The target is a peptidase C39-like domain-containing protein from an Alphaproteobacteria bacterium.

Target sequence: MGWFSRFTRFGDAHMVYGQERDNSCGLASIMMVVFKINKLKPGAQALHTENAVIKTFTDTLGYAPQVGTNQAGTTGSELVKVLNKLNVGKWEYHVCGDAGVAGKIIDSVGTDIFSFGSAAIANAIGRGAPIICGTDWDVAGGHWVVVDTVNNFFGSLYASVNDPWDADVHITPIKRGSTVRYIAEKAKTSWDAGGLRHEYAAKPSGGKMSDVVVKVG

Starting binder sequence: MKVNKEKVLEALAKNPLARKQLASYKKMHAAGEVTDEYYWFFVKTLVKTTFGPKALEDENGELQ

Predicted starting complex, target first:
């Protein structure tokens, strides 16, 4: 698929990378966050193609990413290692608990930002950093997406989910103090200039954003 | 390649949705939020999204 320009009903444009391989959503998410962070850096840090990020992954980890059909995909730990090699800040992988007691990081004001996916998203965006979110589908499997914006509309919060599966931005509600549910086929989509849309053919209809790859420094 | 950039911008301005997106990218660029290199990449991507993947190919099928 490649790069697309998407425009949301909140009046902003998003650069979204459409994954070219069945299980390259994690790598596409790396490409999007690197692009969004490096907007003021001149030159060569742009990962413009999926082959470029596959090479970076392979050079960093010493093995090829599992991005093809029927392969396992990429892990949050693998994505962190690649991002930390790319000189785009310090990144960490975290599981967002709705079970309570595990996995705590306190922000600069002492808030536990990993108790809920909504808190992790709100904190990252409030610091001006895009965030990679992992969705565990209700049926089976997982998916990596990028949130780069949270819009407040009359007290209700809406995440702009840059989804590499269909190269679109899905407007997804988030609720303070709650697990984020992502229902890709029901999420409000952006308006785009090209009208190129790819439906969710596998119908991974809904899931929980239960883990994150987050910029901590 | 000044002439090519002006023709591209004129074509985008004629498409109502592309015009809004171009205005967003121009605002970011004018505010110093993106470099010239990233601004032009935004514009090229917008052209390809608006007019298809071949809109920036020359007569030999080479991407600009």
């Amino acid at each position: 698929m490649g790069w697309f320009s998407r425009f949301t009903r909140f009046g902003d444009a998003h650069m979204v990378y459409g994954q070219e391989r069945d299980n390259s959503c994690g790598l596409a998410s790396i490409m999007m966050v690197v692009f969004k962070i490096n907007k003021l850096k001149p030159g060569a840090q742009a990962l413009h193609t999926e082959n470029a990020v596959i090479k970076t992954f392979t050079d960093t980890l010493g093995y090829a990413p599992q991005v093809g059909t029927n392969q396992a995909g990429t892990t949050g730990s693998e994505l962190v290692k690649v991002l930390n090699k790319l000189n785009v800040g310090k990144w960490e992988y975290h599981v967002c608990g709705d079970a309570g007691v595990a996995g705590k990081i306190i922000d600069s004001v002492g808030t536990d930002i990993f108790s809920f996916g909504s808190a992790a998203i709100a904190n990252a965006i409030g610091r001006g950093a895009p965030i990679i979110c992992g969705t565990d589908w209700d049926v089976a499997g997982g998916h990596w997406v990028v949130v780069d914006t949270v819009n407040n509309f009359f007290g209700s919060l809406y995440a702009s989910v840059n989804d590499p599966w269909d190269a679109d931005v899905h407007i997804t509600p988030i609720k303070r103090g709650s697990t984020v549910r992502y229902i890709a086929e029901k999420a409000k989509t952006s308006w785009d200039a090209g009208g190129l849309r790819h439906e969710y053919a596998a119908k991974p209809s809904g899931g929980k954003m239960s883990d994150v790859v987050v910029k901590v420094g | 390649m000044k002439v090519n950039k002006e023709k591209v911008l004129e074509a985008l301005a004629k498409n109502p949705l592309a015009r809004k997106q171009l205005a967003s990218y121009k605002k970011m660029h004018a505010a110093g939020e993106v470099t010239d290199e990233y601004y032009w990449f935004f514009v090229k991507t917008l052209v390809k999204t608006t007019f298809g993947p071949k809109a920036l190919e020359d007569e030999n099928g080479e991407l600009q």

All structures and changes in binding described here are computed estimates, not measurements.

## Mutant 1: L17K, V34Q

The L17K, V34Q mutant shows a predicted loss in affinity against the starting design, which remains the parent, the best design so far. Binder L17, in helix 2, rests against target W191 and A193, while loop residue V34 meets target K39. The mutant cannot be placed reliably on the target. Both substitutions make a nonpolar contact residue polar, so either could be responsible.

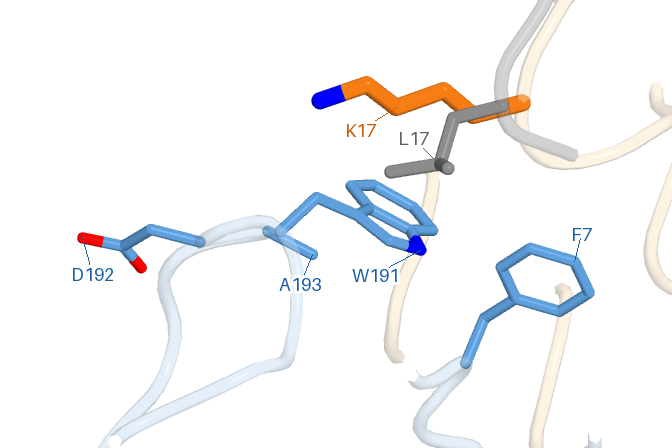
L17K with target F7, W191 and A193, showing the old side chain in gray, the new one in orange and target residues in blue. Dashes in these pictures mark polar contacts in a single prediction; some don't hold up in repeat predictions, and the text doesn't count them.

## Mutant 2: A18R, K20L, F41H

Here A18R, K20L and F41H lower predicted binding. In the parent, A18 grazes target A193, K20 lies against target F7, and F41, in helix 3, nestles among target W3, M15, F35 and H48. Histidine may be too polar for that largely hydrophobic pocket, but no dependable model of the complex emerges to support this.

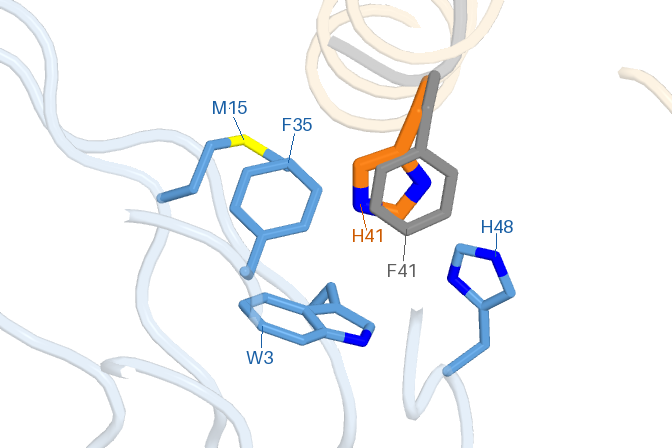
F41H, overlaid on the parent's pose, with target W3, M15, F35 and H48.

## Mutant 3: Q21Y, T50I

Following Q21Y and T50I, the target is expected to be bound less well than by the parent. Binder Q21 hydrogen-bonds to target S5 and contacts F7, whereas T50 only brushes target A193 and G194. The mutant's placement is uncertain, though a bulky tyrosine might struggle to reproduce glutamine's hydrogen bond.

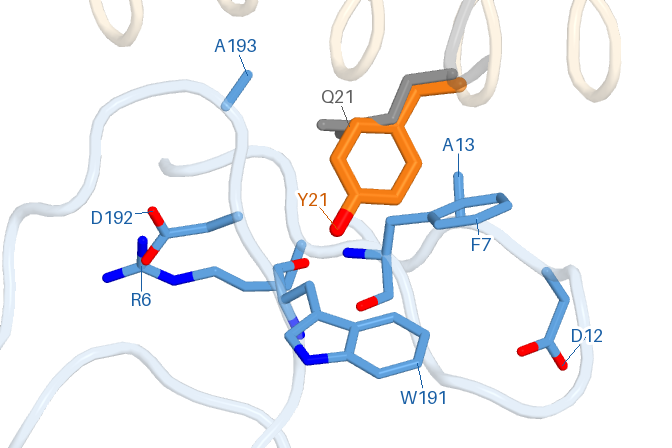
Q21Y, overlaid on the parent's pose, with target R6, F7, A13 and W191.

## Mutant 4: L17M, Y25V

Pairing L17M with Y25V gives a computed loss in affinity. Binder Y25, in helix 2, hydrogen-bonds to target S5 and leans on A13. Valine has neither its reach nor its hydroxyl, and methionine may fit differently against target W191. Without a reliable pose, both explanations are tentative.

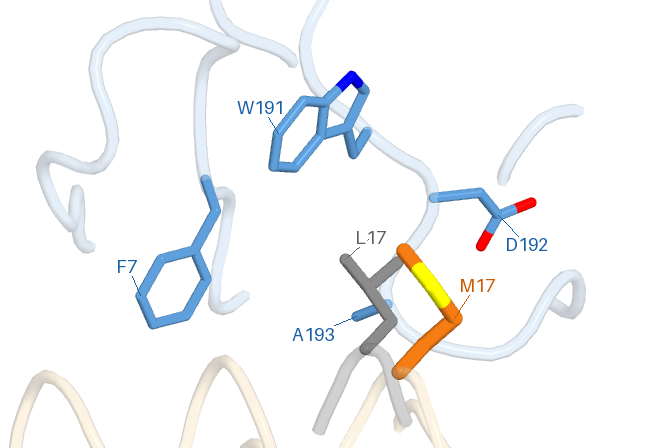
L17M with target F7, W191 and A193.

## Mutant 5: M28E, E37Y

Here M28E and E37Y raise predicted binding greatly. Binder M28, in helix 2, has no lasting target contact, but E28 forms a salt bridge with target K39. In helix 3, E37 only skims target P42 and G43, whereas Y37 lies against target Q45 and A46 and hydrogen-bonds to H48 and the A46 backbone. Neighboring binder Y38 gains a hydrogen bond to the target Q45 backbone.

Both substitutions put an underused position to work, one through complementary charge and the other through a ring with a polar tip. Their shares of the gain cannot be separated, and both pass into the new parent.

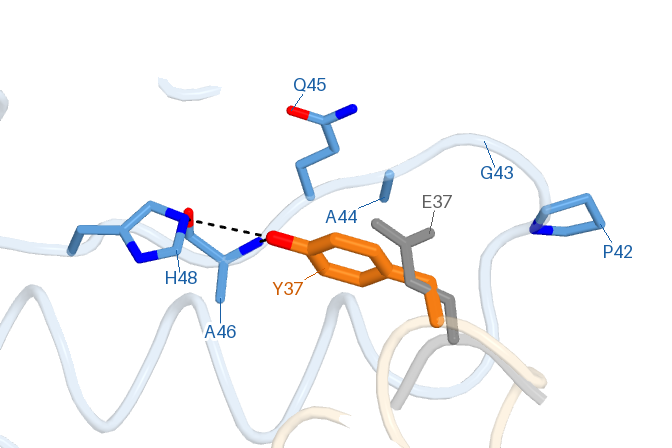
E37Y with target P42, G43, Q45, A46 and H48.

## Mutant 6: L17R, T45A

Following L17R and T45A, modelled binding is far weaker than the parent's. Binder L17 contacts target F7 and S190 in this parent, and T45, in helix 3, sits against target W3, F4, S5 and M15. Adding charge at one site and removing bulk at the other could loosen both, but the mutant has no trustworthy pose.

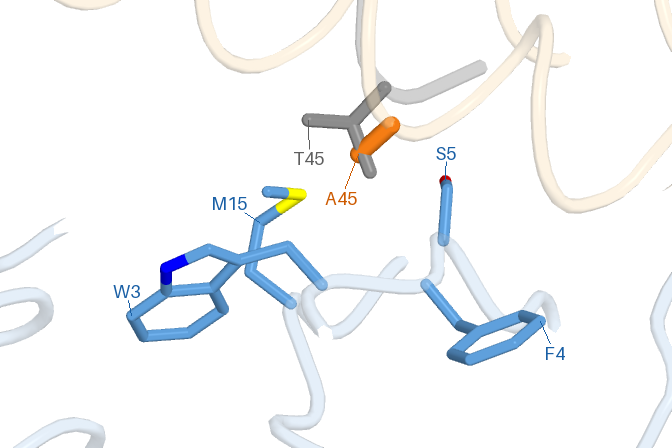
T45A with target W3, F4, S5 and M15.

## Mutant 7: L17E, Q21T, T35V

The combination of L17E, Q21T and T35V brings a predicted loss in affinity. Binder E17 hydrogen-bonds to target S190 but gives up leucine's contact with F7. The shorter T21 still touches target F7, yet loses the hydrogen bonds to S5 and the R6 backbone. In the binder's loop, V35 keeps the backbone hydrogen bond to target K39 and adds contacts with K41 and P42. The losses in helix 2 plausibly outweigh these additions.

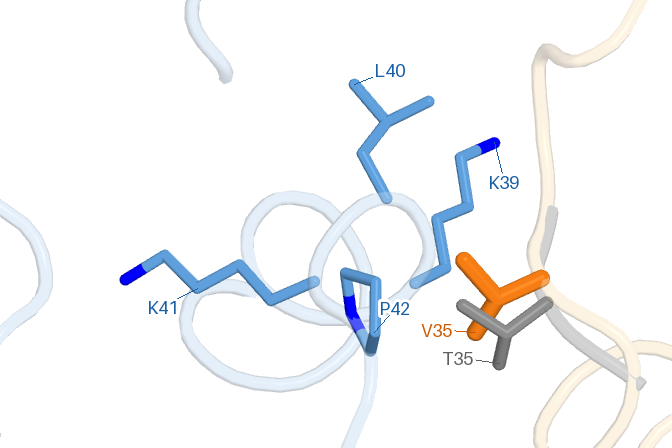
T35V with target K39, L40, K41 and P42.

## Mutant 8: F42Y, T49V, F51M

Here F42Y, T49V and F51M, all in helix 3, sharply lower computed binding. Binder F42 contacts target M15 and F35, T49 hydrogen-bonds to the target S5 backbone, and F51 scarcely reaches target W191. The mutant's position is unresolved. Tyrosine might bury a hydroxyl among nonpolar groups, while valine lacks the hydroxyl that threonine offers the backbone.

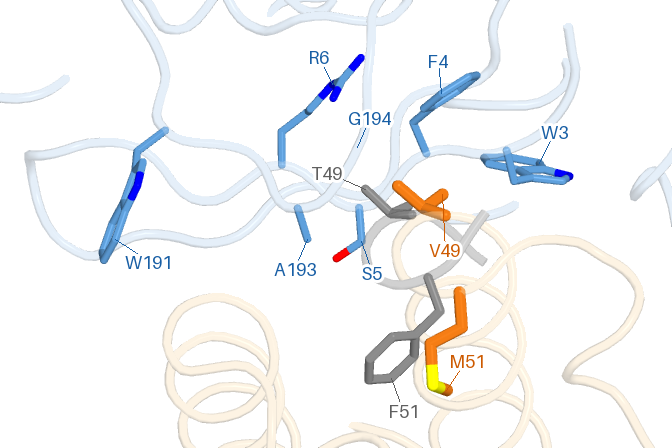
T49V and F51M with target F4, S5, R6 and W191.

## Mutant 9: E6K, S24V, F42M

Following E6K, S24V and F42M, the target is predicted to be bound far better than by the parent. In helix 2, S24 only grazes target G11 and A13, whereas V24 settles against A13, a good nonpolar match. Binder M42 retains phenylalanine's partners, target M15 and F35, and its flexibility may improve the fit. Binder position 6, in helix 1, makes no persistent contact before or after. No substitution is tested alone, and all three are carried into the new parent.

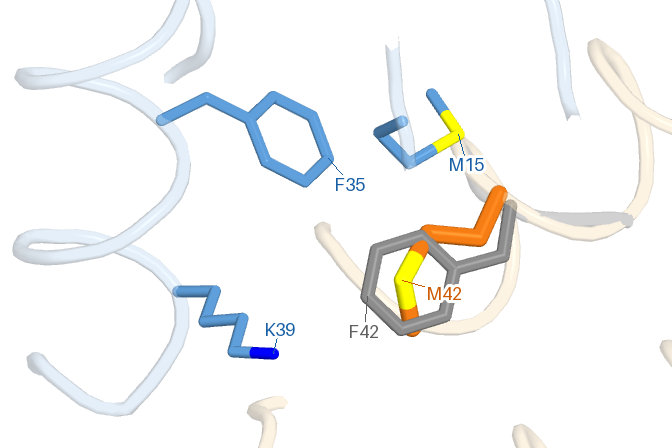
F42M with target M15, F35 and K39.

## Mutant 10: L17R, T35K

The L17R, T35K mutant shows a large predicted loss in affinity. Binder L17 rests on target F7 and T189, but R17 only brushes target F7 and S190. Binder K35 still touches target L40 but loses the backbone hydrogen bond to K39, and binder Y37 loses its bond to the target A46 backbone. A positive charge near target K39 and K41 may unsettle the loop.

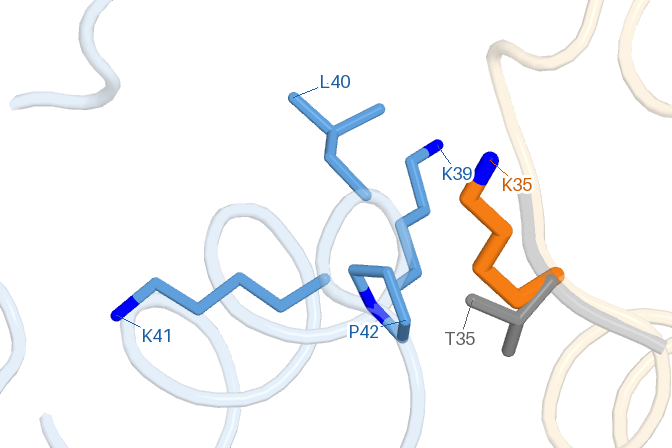
T35K with target K39, L40, K41 and P42.

## Mutant 11: L17R, T45A, E59D

Here L17R, T45A and E59D strongly reduce modelled binding. Binder R17 hardly reaches target F7, and A45 keeps target W3 and M15 but loses F4. Binder loop position 59 stays out of the interface. New contacts from binder K48 to target M1 and F4 apparently fail to compensate.

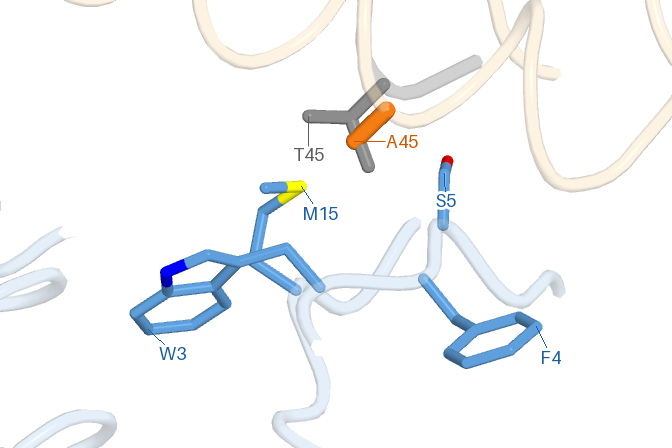
T45A with target W3, F4, S5 and M15.

## Mutant 12: V3K, L17R, T45A

Following V3K, L17R and T45A, binding is expected to fall far below the parent's. Binder position 3 has no stable contact either way, and R17 trades target F7 and T189 for W191. Binder Q21 also loses its bond to the target R6 backbone. This time A45 keeps threonine's partners, so its contacts do not explain the decline.

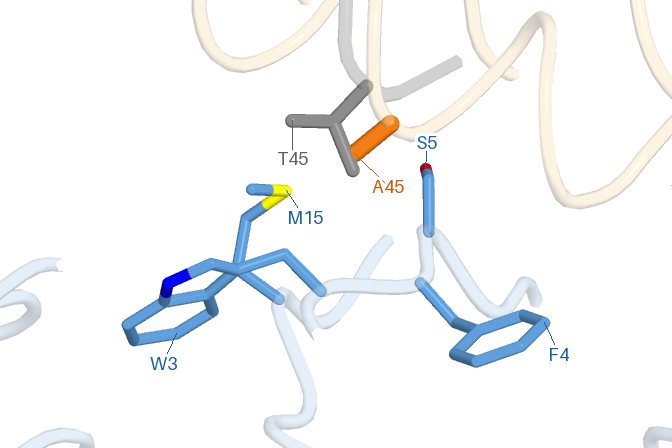
T45A beside target W3, F4, S5 and M15.

## Mutant 13: L17R, Y39F

Combining L17R with Y39F gives a computed loss in affinity. Binder R17 again leaves target F7 and T189 for W191, and binder T35 loses contact with target L40 and K41. Neither residue at binder position 39, in helix 3, steadily engages the target, making arginine the likelier cause. The steeper losses in the other L17R mutants suggest, without proving, that T45A and T35K add costs of their own.

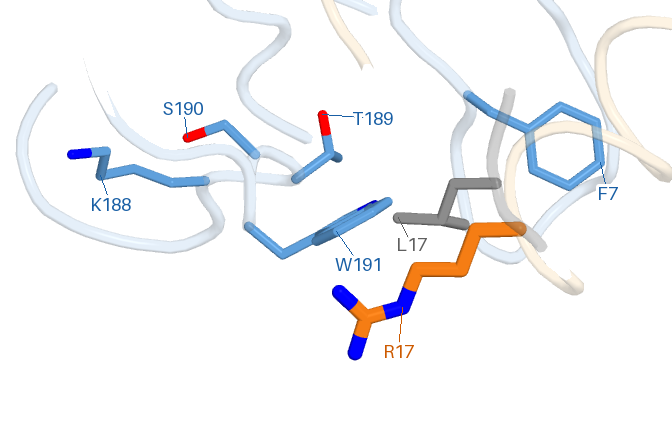
L17R with target F7, T189, S190 and W191.

## Mutant 14: N15M, Y25W

Here N15M and Y25W lower predicted binding greatly. Binder loop position 15 merely swaps a glancing contact with target S190 for one with W191. Binder W25 loses tyrosine's hydrogen bond to target S5 and its contact with A13. The binder shifts, separating its K20 from target F7 and breaking the bond from Q21 to target S5. The larger ring may not fit here.

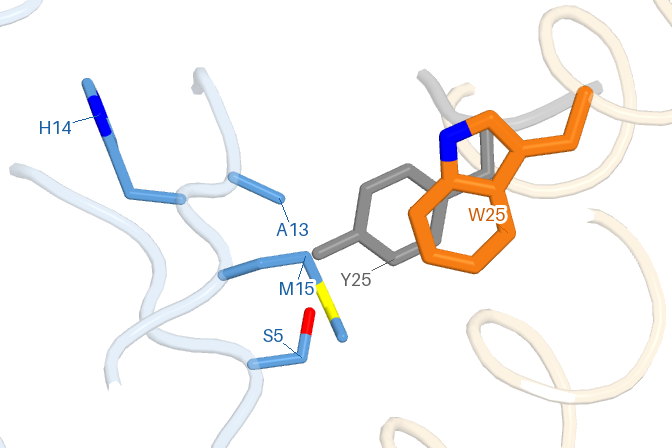
Y25W with target S5, A13, H14 and M15.

## Mutant 15: E33K, Y38E

Following E33K and Y38E, the target is predicted to be held far more weakly than by the parent. Binder loop position 33 is peripheral in both forms. Binder Y38, however, spans target F35, N38, K39 and A44 through A46, hydrogen-bonding to the Q45 and A46 backbones. E38 reaches only target K39 and L40, the binder moves, and its T35 loses the backbone bond to target K39. Losing the broad aromatic contact is the likeliest cause.

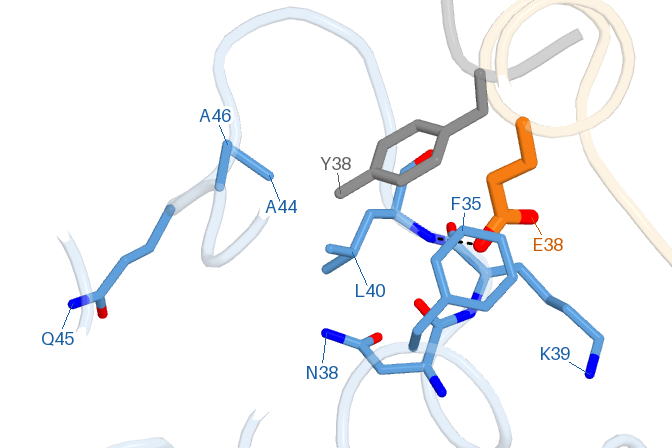
Y38E with target F35, N38, K39, L40, Q45 and A46.

The best design overall is mutant 9, which carries E6K, S24V, M28E, E37Y and F42M. It is predicted to bind far better than the starting design, with a confidently modelled interface.

Final binder sequence: MKVNKKKVLEALAKNPLARKQLAVYKKEHAAGEVTDYYYWFMVKTLVKTTFGPKALEDENGELQ

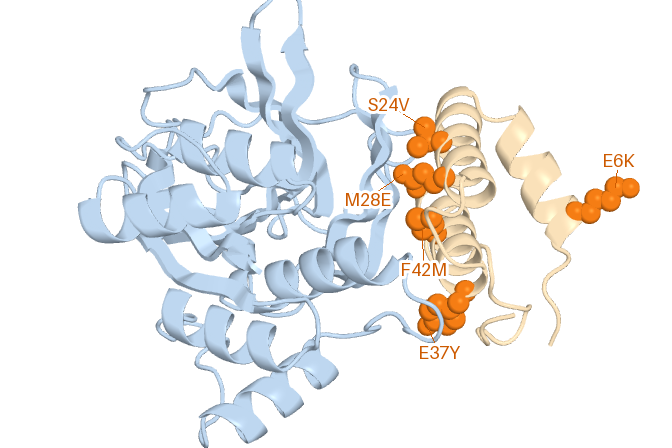
The final complex, with the target pale blue, the binder pale orange and side chains that differ from the start as orange spheres.

## What the predictions favor

Along the target strands bearing S5, F7 and A13, the predictions favor nonpolar binder residues L17 and V24, together with hydrogen bonds from Q21, Y25 and T49. The hydrophobic patch around target W3, M15 and F35 suits an aromatic F41, a flexible M42 and a compact T45 on the binder. Around target K39 and the following loop, they favor an acidic binder residue at 28, tyrosines at 37 and 38, and an intact backbone hydrogen bond at 35.

They argue against charge at binder positions 17, 35 and 38, resizing Q21 or Y25, adding polarity at 41 or 42, shrinking T45 and removing the hydroxyl of T49. Every mutant combines substitutions, so each of these preferences remains an inference.